# Fitting an antibody to the BRCT domain of yeast replication factor C subunit 1

A loop lysine stands out on the BRCT domain of Saccharomyces cerevisiae replication factor C subunit 1, offering an antibody both a long hydrocarbon stem to lie against and a charged tip for hydrogen bonding. Every structure and outcome here is a computational prediction, with no experimental measurement behind it.

Target sequence: GKPNCLLGLTIVFTGVLPTLERGASEALAKRYGARVTKSISSKTSVVVLGDEAGPKKLEKIKQLKIKAIDEEGFKQLIAGMPAEGGDGEAA

Starting antibody Fv: VH: QVQLVQSGAEVKKPGASVKVSCKASGYTFTDYFINWVRQAPRQGLEWMGMIVPDEGRARYAQKFKDRVTMTRDTSTSTVYMELSSLRSEDTAVYYCARDNGGGGNRGDLDYWGQGTLVTVSS VL: DIVMTQTPLSLSVTPGQPASISCRSSESLSDLTGNNYLYWYLHKPGQPPQLLIYLASNRASGVPDRFSGSGSGTDFTLKISRVEAEDVGVYYCMQNFLPRPTFGGGTKVEIK

Here is the predicted structure of the unmutated complex.
Amino acid sequence: GKPNCLLGLTIVFTGVLPTLERGASEALAKRYGARVTKSISSKTSVVVLGDEAGPKKLEKIKQLKIKAIDEEGFKQLIAGMPAEGGDGEAA
Amino acid sequence: QVQLVQSGAEVKKPGASVKVSCKASGYTFTDYFINWVRQAPRQGLEWMGMIVPDEGRARYAQKFKDRVTMTRDTSTSTVYMELSSLRSEDTAVYYCARDNGGGGNRGDLDYWGQGTLVTVSS
Amino acid sequence: DIVMTQTPLSLSVTPGQPASISCRSSESLSDLTGNNYLYWYLHKPGQPPQLLIYLASNRASGVPDRFSGSGSGTDFTLKISRVEAEDVGVYYCMQNFLPRPTFGGGTKVEIK
């Protein structure tokens, strides 16, 4: 992915993702410039949903009409992202 | 009443910079994002980037990332877009537009400024 | 980036007749909750763009009910049931599903 391609975005991860561990997914988002928060609010840009996300969080996502994508959508959002551990394109 | 009021038209030479302001009123400035969109003559609308006024963080379209800077002043509820190294193809009307940031009643780019004509000519 | 393709490029419409504008995206605009992140704007001469439709089918505040949006996924339509003189301008679709918005090329609507 391009350096800072997620800059300006506030992302929440919730539930269990198929391949990315929570810490890895959050670190990846931060590497590309996103702000990562635990709570969903009106300032949340996108939620990356995994399995077993709590019903109160799902209700809040729908109430606030926040974009909800899966792990594959998150990876596609970054576009061109190295598979893992990469420095990004700026190196 | 939501209003976005932009600074006036500018005439610039190639290689110069321009800084356009957009003053917001009628809503809580830090609750919404501001996008910048331009329209060159006989062209469509082109997204340039956006700023999160609460944080002062900005995200730029790849095309402009090396030439554009977006900033804000929360005390005056004003955002700024500065475009450097101007070329003739940068002649366009530049708009600021309010964005809900993905939540709420969710009309993105729901209110727009009146536009600022920037003319780049030698 | 998601490419937005609008058709037609222009329409010349007799007042009182319907008009229909198509917008197609290169990727699905649907999220996991069923919302489609597709927006319609009208850019009248001498005015800034005006939001007409958000999330594919919701009319923005103050927009007359002769405007309606429909579609999902990659195919979207804006319909004007009876075109009025004040509806003249260029109509744009926009997607805001990916991290950056992109616009369709526009459809100019004129009265003949």

Numbering is sequential along each chain, not by antibody convention. The lysine is target K67, held by light-chain D31, Y37, N96 and F97. Light-chain L32 pairs its backbone with target A68, while heavy-chain V52, R57 and R59 cover target L7 and G8. This design begins as the current lead.

## Trial 1: light-chain L32V and F97W

Would the antibody bind better or worse after light-chain L32V and F97W?

Prediction: Neither, it should be similar. The shorter valine keeps the backbone bond to target A68 but no longer reaches L49 or D70. Tryptophan preserves phenylalanine's contacts with target K67 and I69 and adds a hydrogen bond to Q76. The pose shifts, and gains may offset losses. Neither mutation is kept.

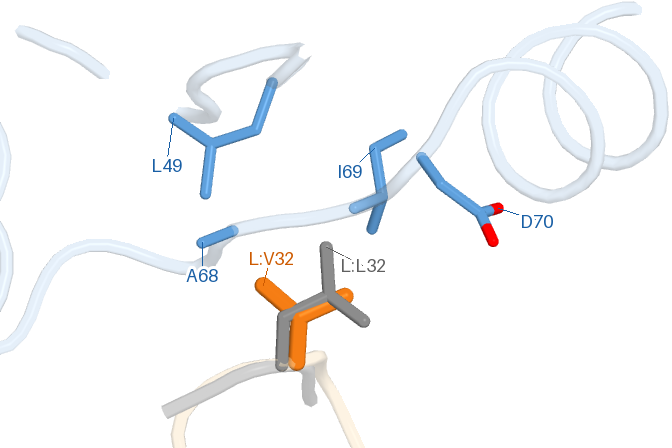
Light-chain L32V beside target L49, A68, I69 and D70, with the old side chain gray, the new one orange and the target blue. Only one of the repeated predictions is pictured each time, with dashes for its possible hydrogen bonds; the text follows the consensus of the predictions, so the two can differ.

## Trial 2: heavy-chain F33D, E55I, R57E and G102E

Would this four-mutation variant be preferred over the current lead?

Prediction: No, neither is expected to bind better. Heavy-chain E102 forms a salt bridge with target K43, where glycine only grazed S45. Heavy-chain E57 still rests against target L7, while the new aspartate and isoleucine merely brush G8 and L7, respectively. The added charge pair comes with no net benefit, so the lead stands.

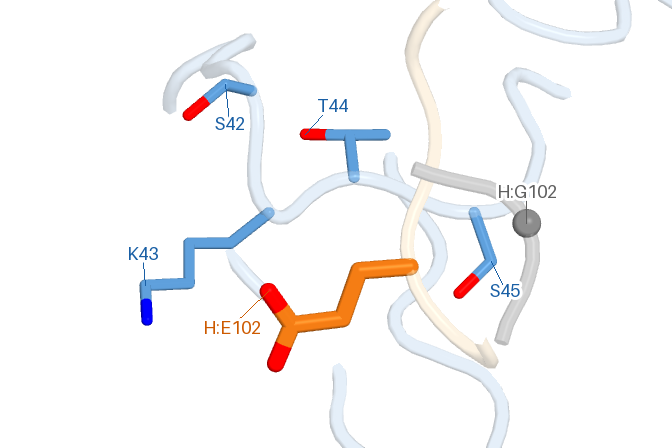
Heavy-chain G102E near target S42, K43, T44 and S45, with the old binder overlaid on the new pose.

## Trial 3: heavy-chain R57L and G102K

Would you expect heavy-chain R57L and G102K to loosen the antibody's hold?

Prediction: No, the modelled hold is about the same. Leucine retains the contact with target L7 and adds N4. Lysine lands near target R35, bringing positive charges together. New backbone bonds from heavy-chain A58 to target A83 and E84 may compensate in the altered pose. Both mutations are dropped.

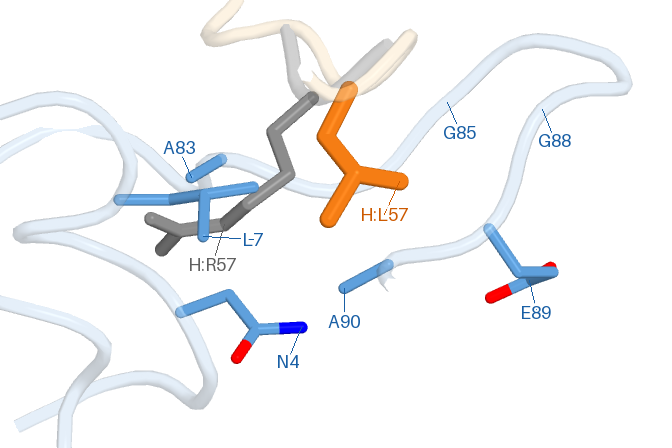
Heavy-chain R57L near target N4, L7 and A83, with the old binder overlaid on the new pose.

## Trial 4: heavy-chain R57K and G102D

What would you expect from applying heavy-chain R57K and G102D?

Prediction: Expect roughly unchanged binding. Lysine, like arginine, has a hydrocarbon stem that suits target L7, and that contact survives. Aspartate only skims target K43. Heavy-chain V52 moves from target G8 to L7 as the pose adjusts. The starting design remains the lead.

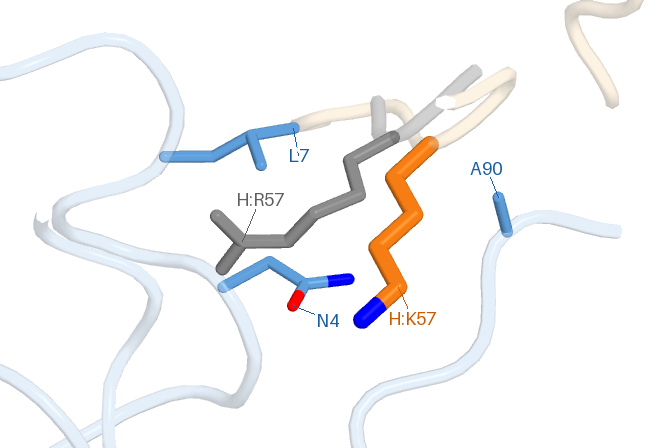
Heavy-chain R57K near target N4, L7 and A90, with the old binder overlaid on the new pose.

## Trial 5: heavy-chain R57K and G102D, light-chain Y37W

Would the antibody bind better or worse with that same pair plus light-chain Y37W?

Prediction: Better. Tryptophan gives up tyrosine's hydrogen bond to the target K67 backbone but lies against both I66 and K67. The antibody resettles, bringing light-chain T33 onto target I61 and light-chain L55 onto target K65. Since the heavy-chain pair alone is neutral, Y37W makes the difference in this background, plausibly because its broader ring covers more nonpolar surface. All three mutations enter the lead.

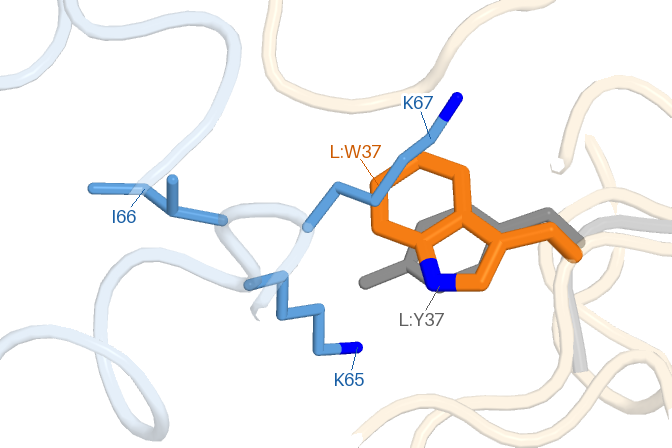
Light-chain Y37W beside target K65, I66 and K67.

## Trial 6: heavy-chain R59M, light-chain T33V

Would a variant with heavy-chain R59M and light-chain T33V be preferred over the current lead?

Prediction: Yes, it is computed to bind slightly better. Valine replaces threonine's hydroxyl with a methyl, extending its contact from target I61 to K62 and A68. Methionine keeps target C5 but loses M81 and arginine's bond to the L7 backbone, while heavy-chain M50 now meets target L7. Nonpolar packing may explain the gain, though neither mutation is isolated. Both are kept.

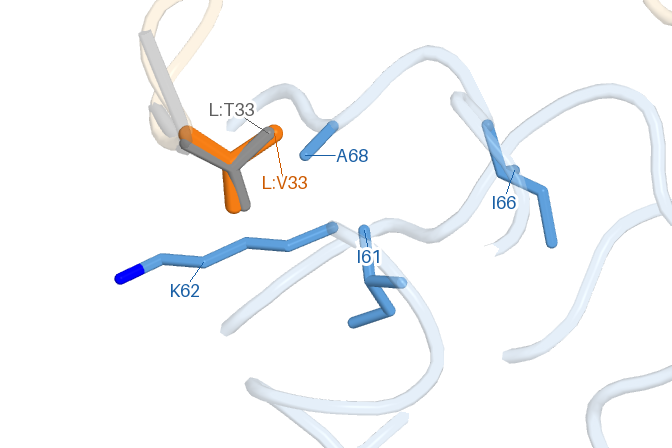
Light-chain T33V among target I61, K62, I66 and A68.

## Trial 7: heavy-chain D99P and N105G

Would you expect heavy-chain D99P and N105G to loosen the hold?

Prediction: Yes, the modelled hold loosens. Heavy-chain position 99 has no lasting target contact either way. Asparagine lightly touches target S42, T44, S45, L64 and K65, whereas glycine grazes only K65. Proline restricts a backbone and glycine frees it, so together they may reshape CDR-H3 unfavorably. The lead is unchanged.

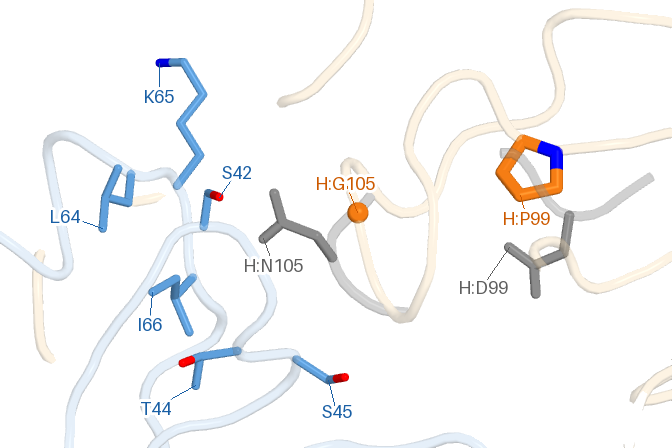
Heavy-chain N105G and D99P with target S42, T44, S45, L64 and K65.

## Trial 8: light-chain N96D and R100L

What would you expect if light-chain N96D and R100L were applied?

Prediction: Expect weaker binding. Light-chain position 96 bonds to target K67 through its own backbone, which aspartate preserves. Light-chain position 100 makes no steady contact before or after. The loop becomes more negative and the pose moves, but the contacts do not explain the loss. Neither mutation is kept.

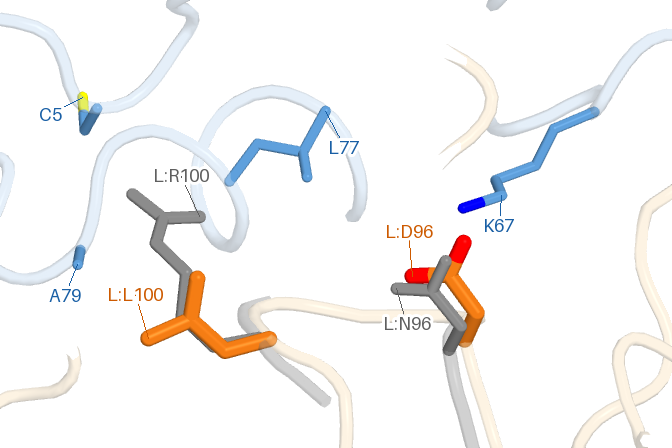
Light-chain R100L and N96D with target C5, K67, L77 and A79.

## Trial 9: heavy-chain Y32H, M59R and N105G

Would the antibody bind better or worse after these three mutations?

Prediction: Neither, binding is expected to be similar. The restored arginine keeps target C5, adds L7 and M81, and regains its bond to the L7 backbone. Histidine, like tyrosine, stays off the target, and glycine sheds asparagine's faint contacts. Heavy-chain M50 leaves target L7 and light-chain L98 leaves target I69, perhaps cancelling the gains. The lead stands.

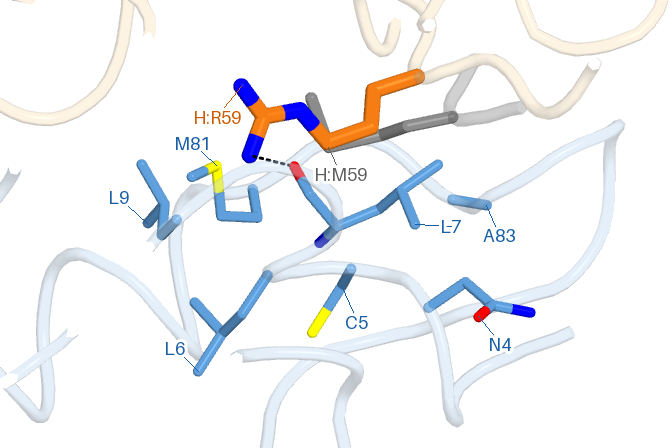
Heavy-chain M59R near target C5, L7 and M81.

## Trial 10: heavy-chain M59R and N105T, light-chain F97L

Would this variant be preferred over the current lead for engaging the target?

Prediction: No, the lead is predicted to bind better. Arginine again bonds to the target L7 backbone, and threonine makes no lasting contact. Leucine holds target K67 but loses phenylalanine's contact with I69. A ring may span those two residues better, although the simultaneous mutations and changed pose prevent assigning blame. All three are dropped.

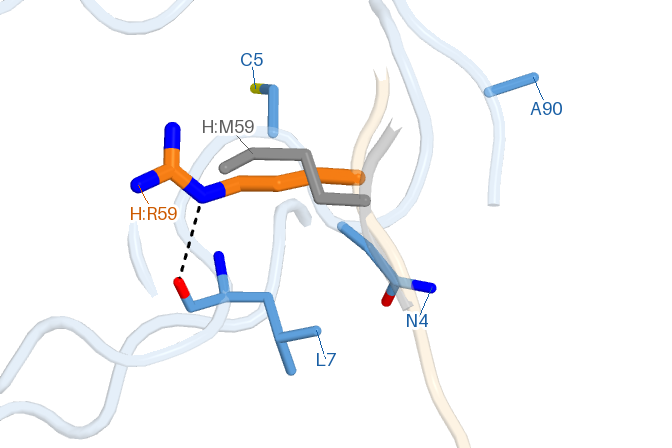
Heavy-chain M59R near target N4, C5, L7 and A90.

## Trial 11: heavy-chain Y32H, F33N and M59R, light-chain V33T

Would you expect these four mutations to loosen the hold?

Prediction: No, the computed hold is about the same. Asparagine loses phenylalanine's contact with target G8, but heavy-chain M50 and V52 move there from target L7, possibly filling in. Arginine meets target L7 and L9 and bonds to the C5 backbone. Threonine retains only target K62, and histidine remains uninvolved. The lead is unchanged.

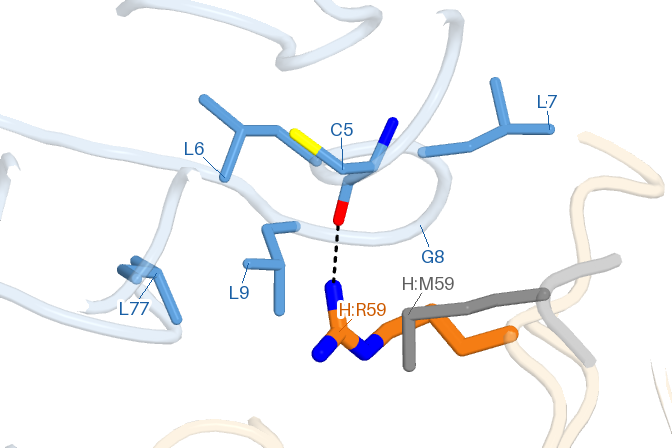
Heavy-chain M59R near target C5, L7, G8 and L9, with the old binder overlaid on the new pose.

## Trial 12: heavy-chain D54E, M59R and N105G, light-chain V33T

What would you expect from applying these four mutations together?

Prediction: Expect slightly stronger binding. Arginine recovers the target L7 backbone bond, while threonine keeps target K62 but releases I61 and A68. Heavy-chain E54 and G105 make no steady contact, yet CDR-H3 engages more closely: its G101 and G103 backbones bond to target S45 and S42, respectively, and its D102 settles against target K43.

Glycine's flexibility may permit this fit, but N105G also appears in a worse variant and a neutral one, so any benefit would depend on context. All four mutations enter the lead.

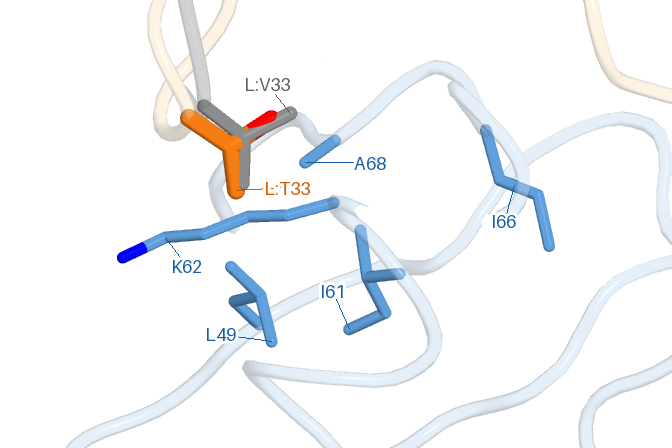
Light-chain V33T among target L49, I61, K62, I66 and A68.

## Trial 13: heavy-chain F33S, V52T and G103N, light-chain P99F

Would the antibody bind better or worse after this set of mutations?

Prediction: Neither, it should be similar. Phenylalanine reaches target L9, S45, V46 and K67, where proline only brushed Q76 and L77. Serine loses target G8, and threonine moves there from L7. Asparagine trades glycine's backbone pairing for other contacts along target K43 to S45. In the new pose, heavy-chain G101, D102 and G104 each lose a contact, which may balance the added packing. None is kept.

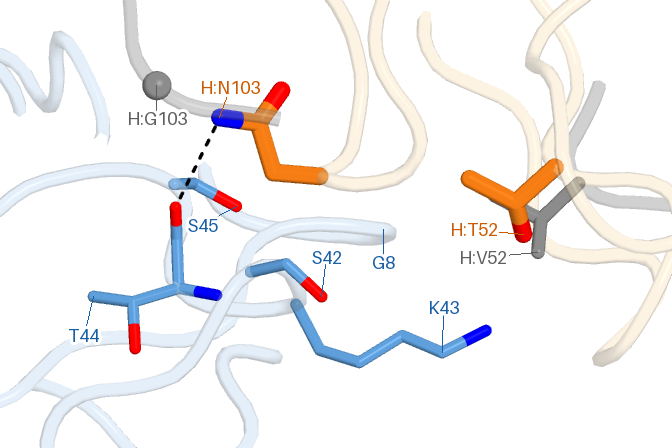
Heavy-chain G103N and V52T with target G8 and S42 to S45, with the old binder overlaid on the new pose.

## Trial 14: heavy-chain V52Y and G56R

Would a variant with heavy-chain V52Y and G56R be preferred over the current lead?

Prediction: No, the lead is expected to bind better. Tyrosine meets target G8 instead of valine's L7. Arginine, replacing an uninvolved glycine, reaches target D87 to E89 and forms a salt bridge with E89. However, heavy-chain G103 and G104 lose backbone bonds to target T44, L64 and K65, a cost that may outweigh the gains. Both mutations are dropped.

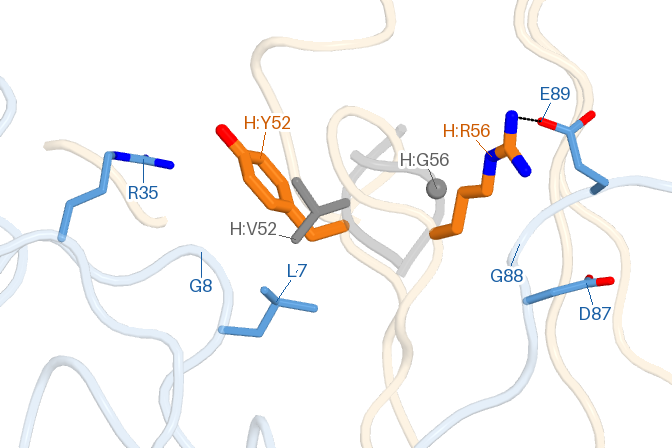
Heavy-chain G56R and V52Y with target L7, G8, D87, G88 and E89.

## Trial 15: heavy-chain K57E and D108G

Would you expect heavy-chain K57E and D108G to loosen the hold?

Prediction: Yes, the modelled hold loosens. Glutamate keeps target L7 and adds N4, while heavy-chain position 108 remains out of steady contact. The pose shifts, and heavy-chain G101 and G103 lose bonds to target S45 and S42. Since glutamate at this position is tolerated in trial 2, D108G may be unsettling CDR-H3, though no variant isolates it. The lead stands.

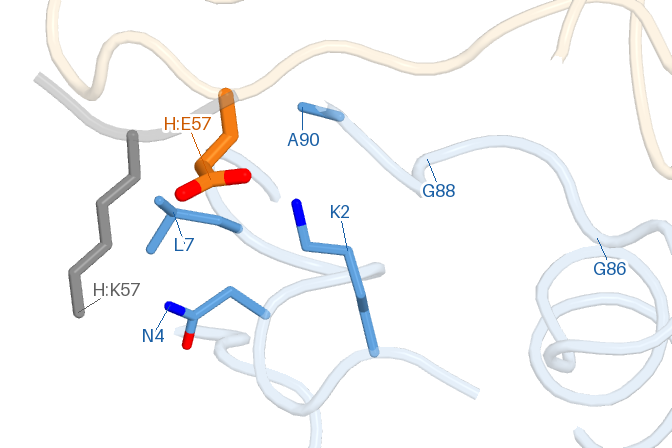
Heavy-chain K57E near target K2, N4 and L7.

## The resulting design

The overall best comes from trial 12 and is predicted to bind far better than the start. It carries heavy-chain D54E, R57K, G102D and N105G with light-chain Y37W, both trial 6 mutations having been reversed.

Final sequence: VH: QVQLVQSGAEVKKPGASVKVSCKASGYTFTDYFINWVRQAPRQGLEWMGMIVPEEGKARYAQKFKDRVTMTRDTSTSTVYMELSSLRSEDTAVYYCARDNGDGGGRGDLDYWGQGTLVTVSS VL: DIVMTQTPLSLSVTPGQPASISCRSSESLSDLTGNNWLYWYLHKPGQPPQLLIYLASNRASGVPDRFSGSGSGTDFTLKISRVEAEDVGVYYCMQNFLPRPTFGGGTKVEIK

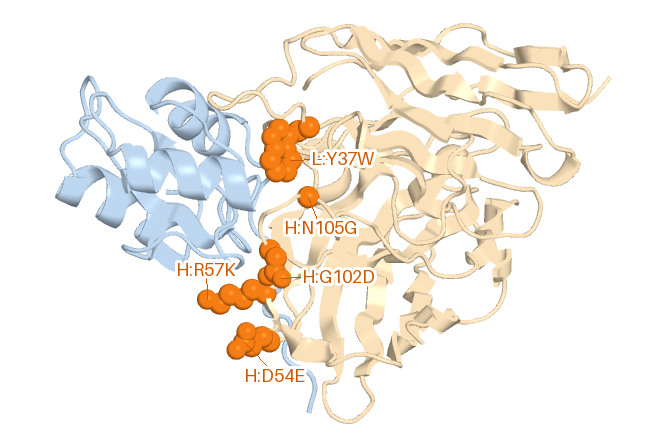
The whole final complex, with the target pale blue, the binder pale orange and side chains that differ from the start as orange spheres.

## What this target wants

The predictions favor a light chain wrapped around target K67, A68 and I69. Tryptophan at light-chain position 37 has the clearest support. Light-chain L32, F97 and L98 supply further nonpolar packing, while the backbones of light-chain N96 and F97 hydrogen-bond to target K67.

They also favor a glycine-rich CDR-H3, with heavy-chain G101, G103 and G104 bonding through their backbones to target S42, T44, S45, L64 and K65. Heavy-chain D102 pairs with target K43, although an acid there brings no evident gain by itself. Around target C5, L7 and G8 there is more freedom: heavy-chain position 57 accepts varied side chains that reach target L7, and position 59 accepts arginine or methionine.

The predictions discourage trading CDR-H3 backbone bonds for outlying contacts, even salt bridges. More tentatively, since these mutations come in combinations, they argue against removing the light-chain F97 ring or replacing heavy-chain D99, heavy-chain D108 or light-chain R100, charged residues that may support the loops without steadily touching the target.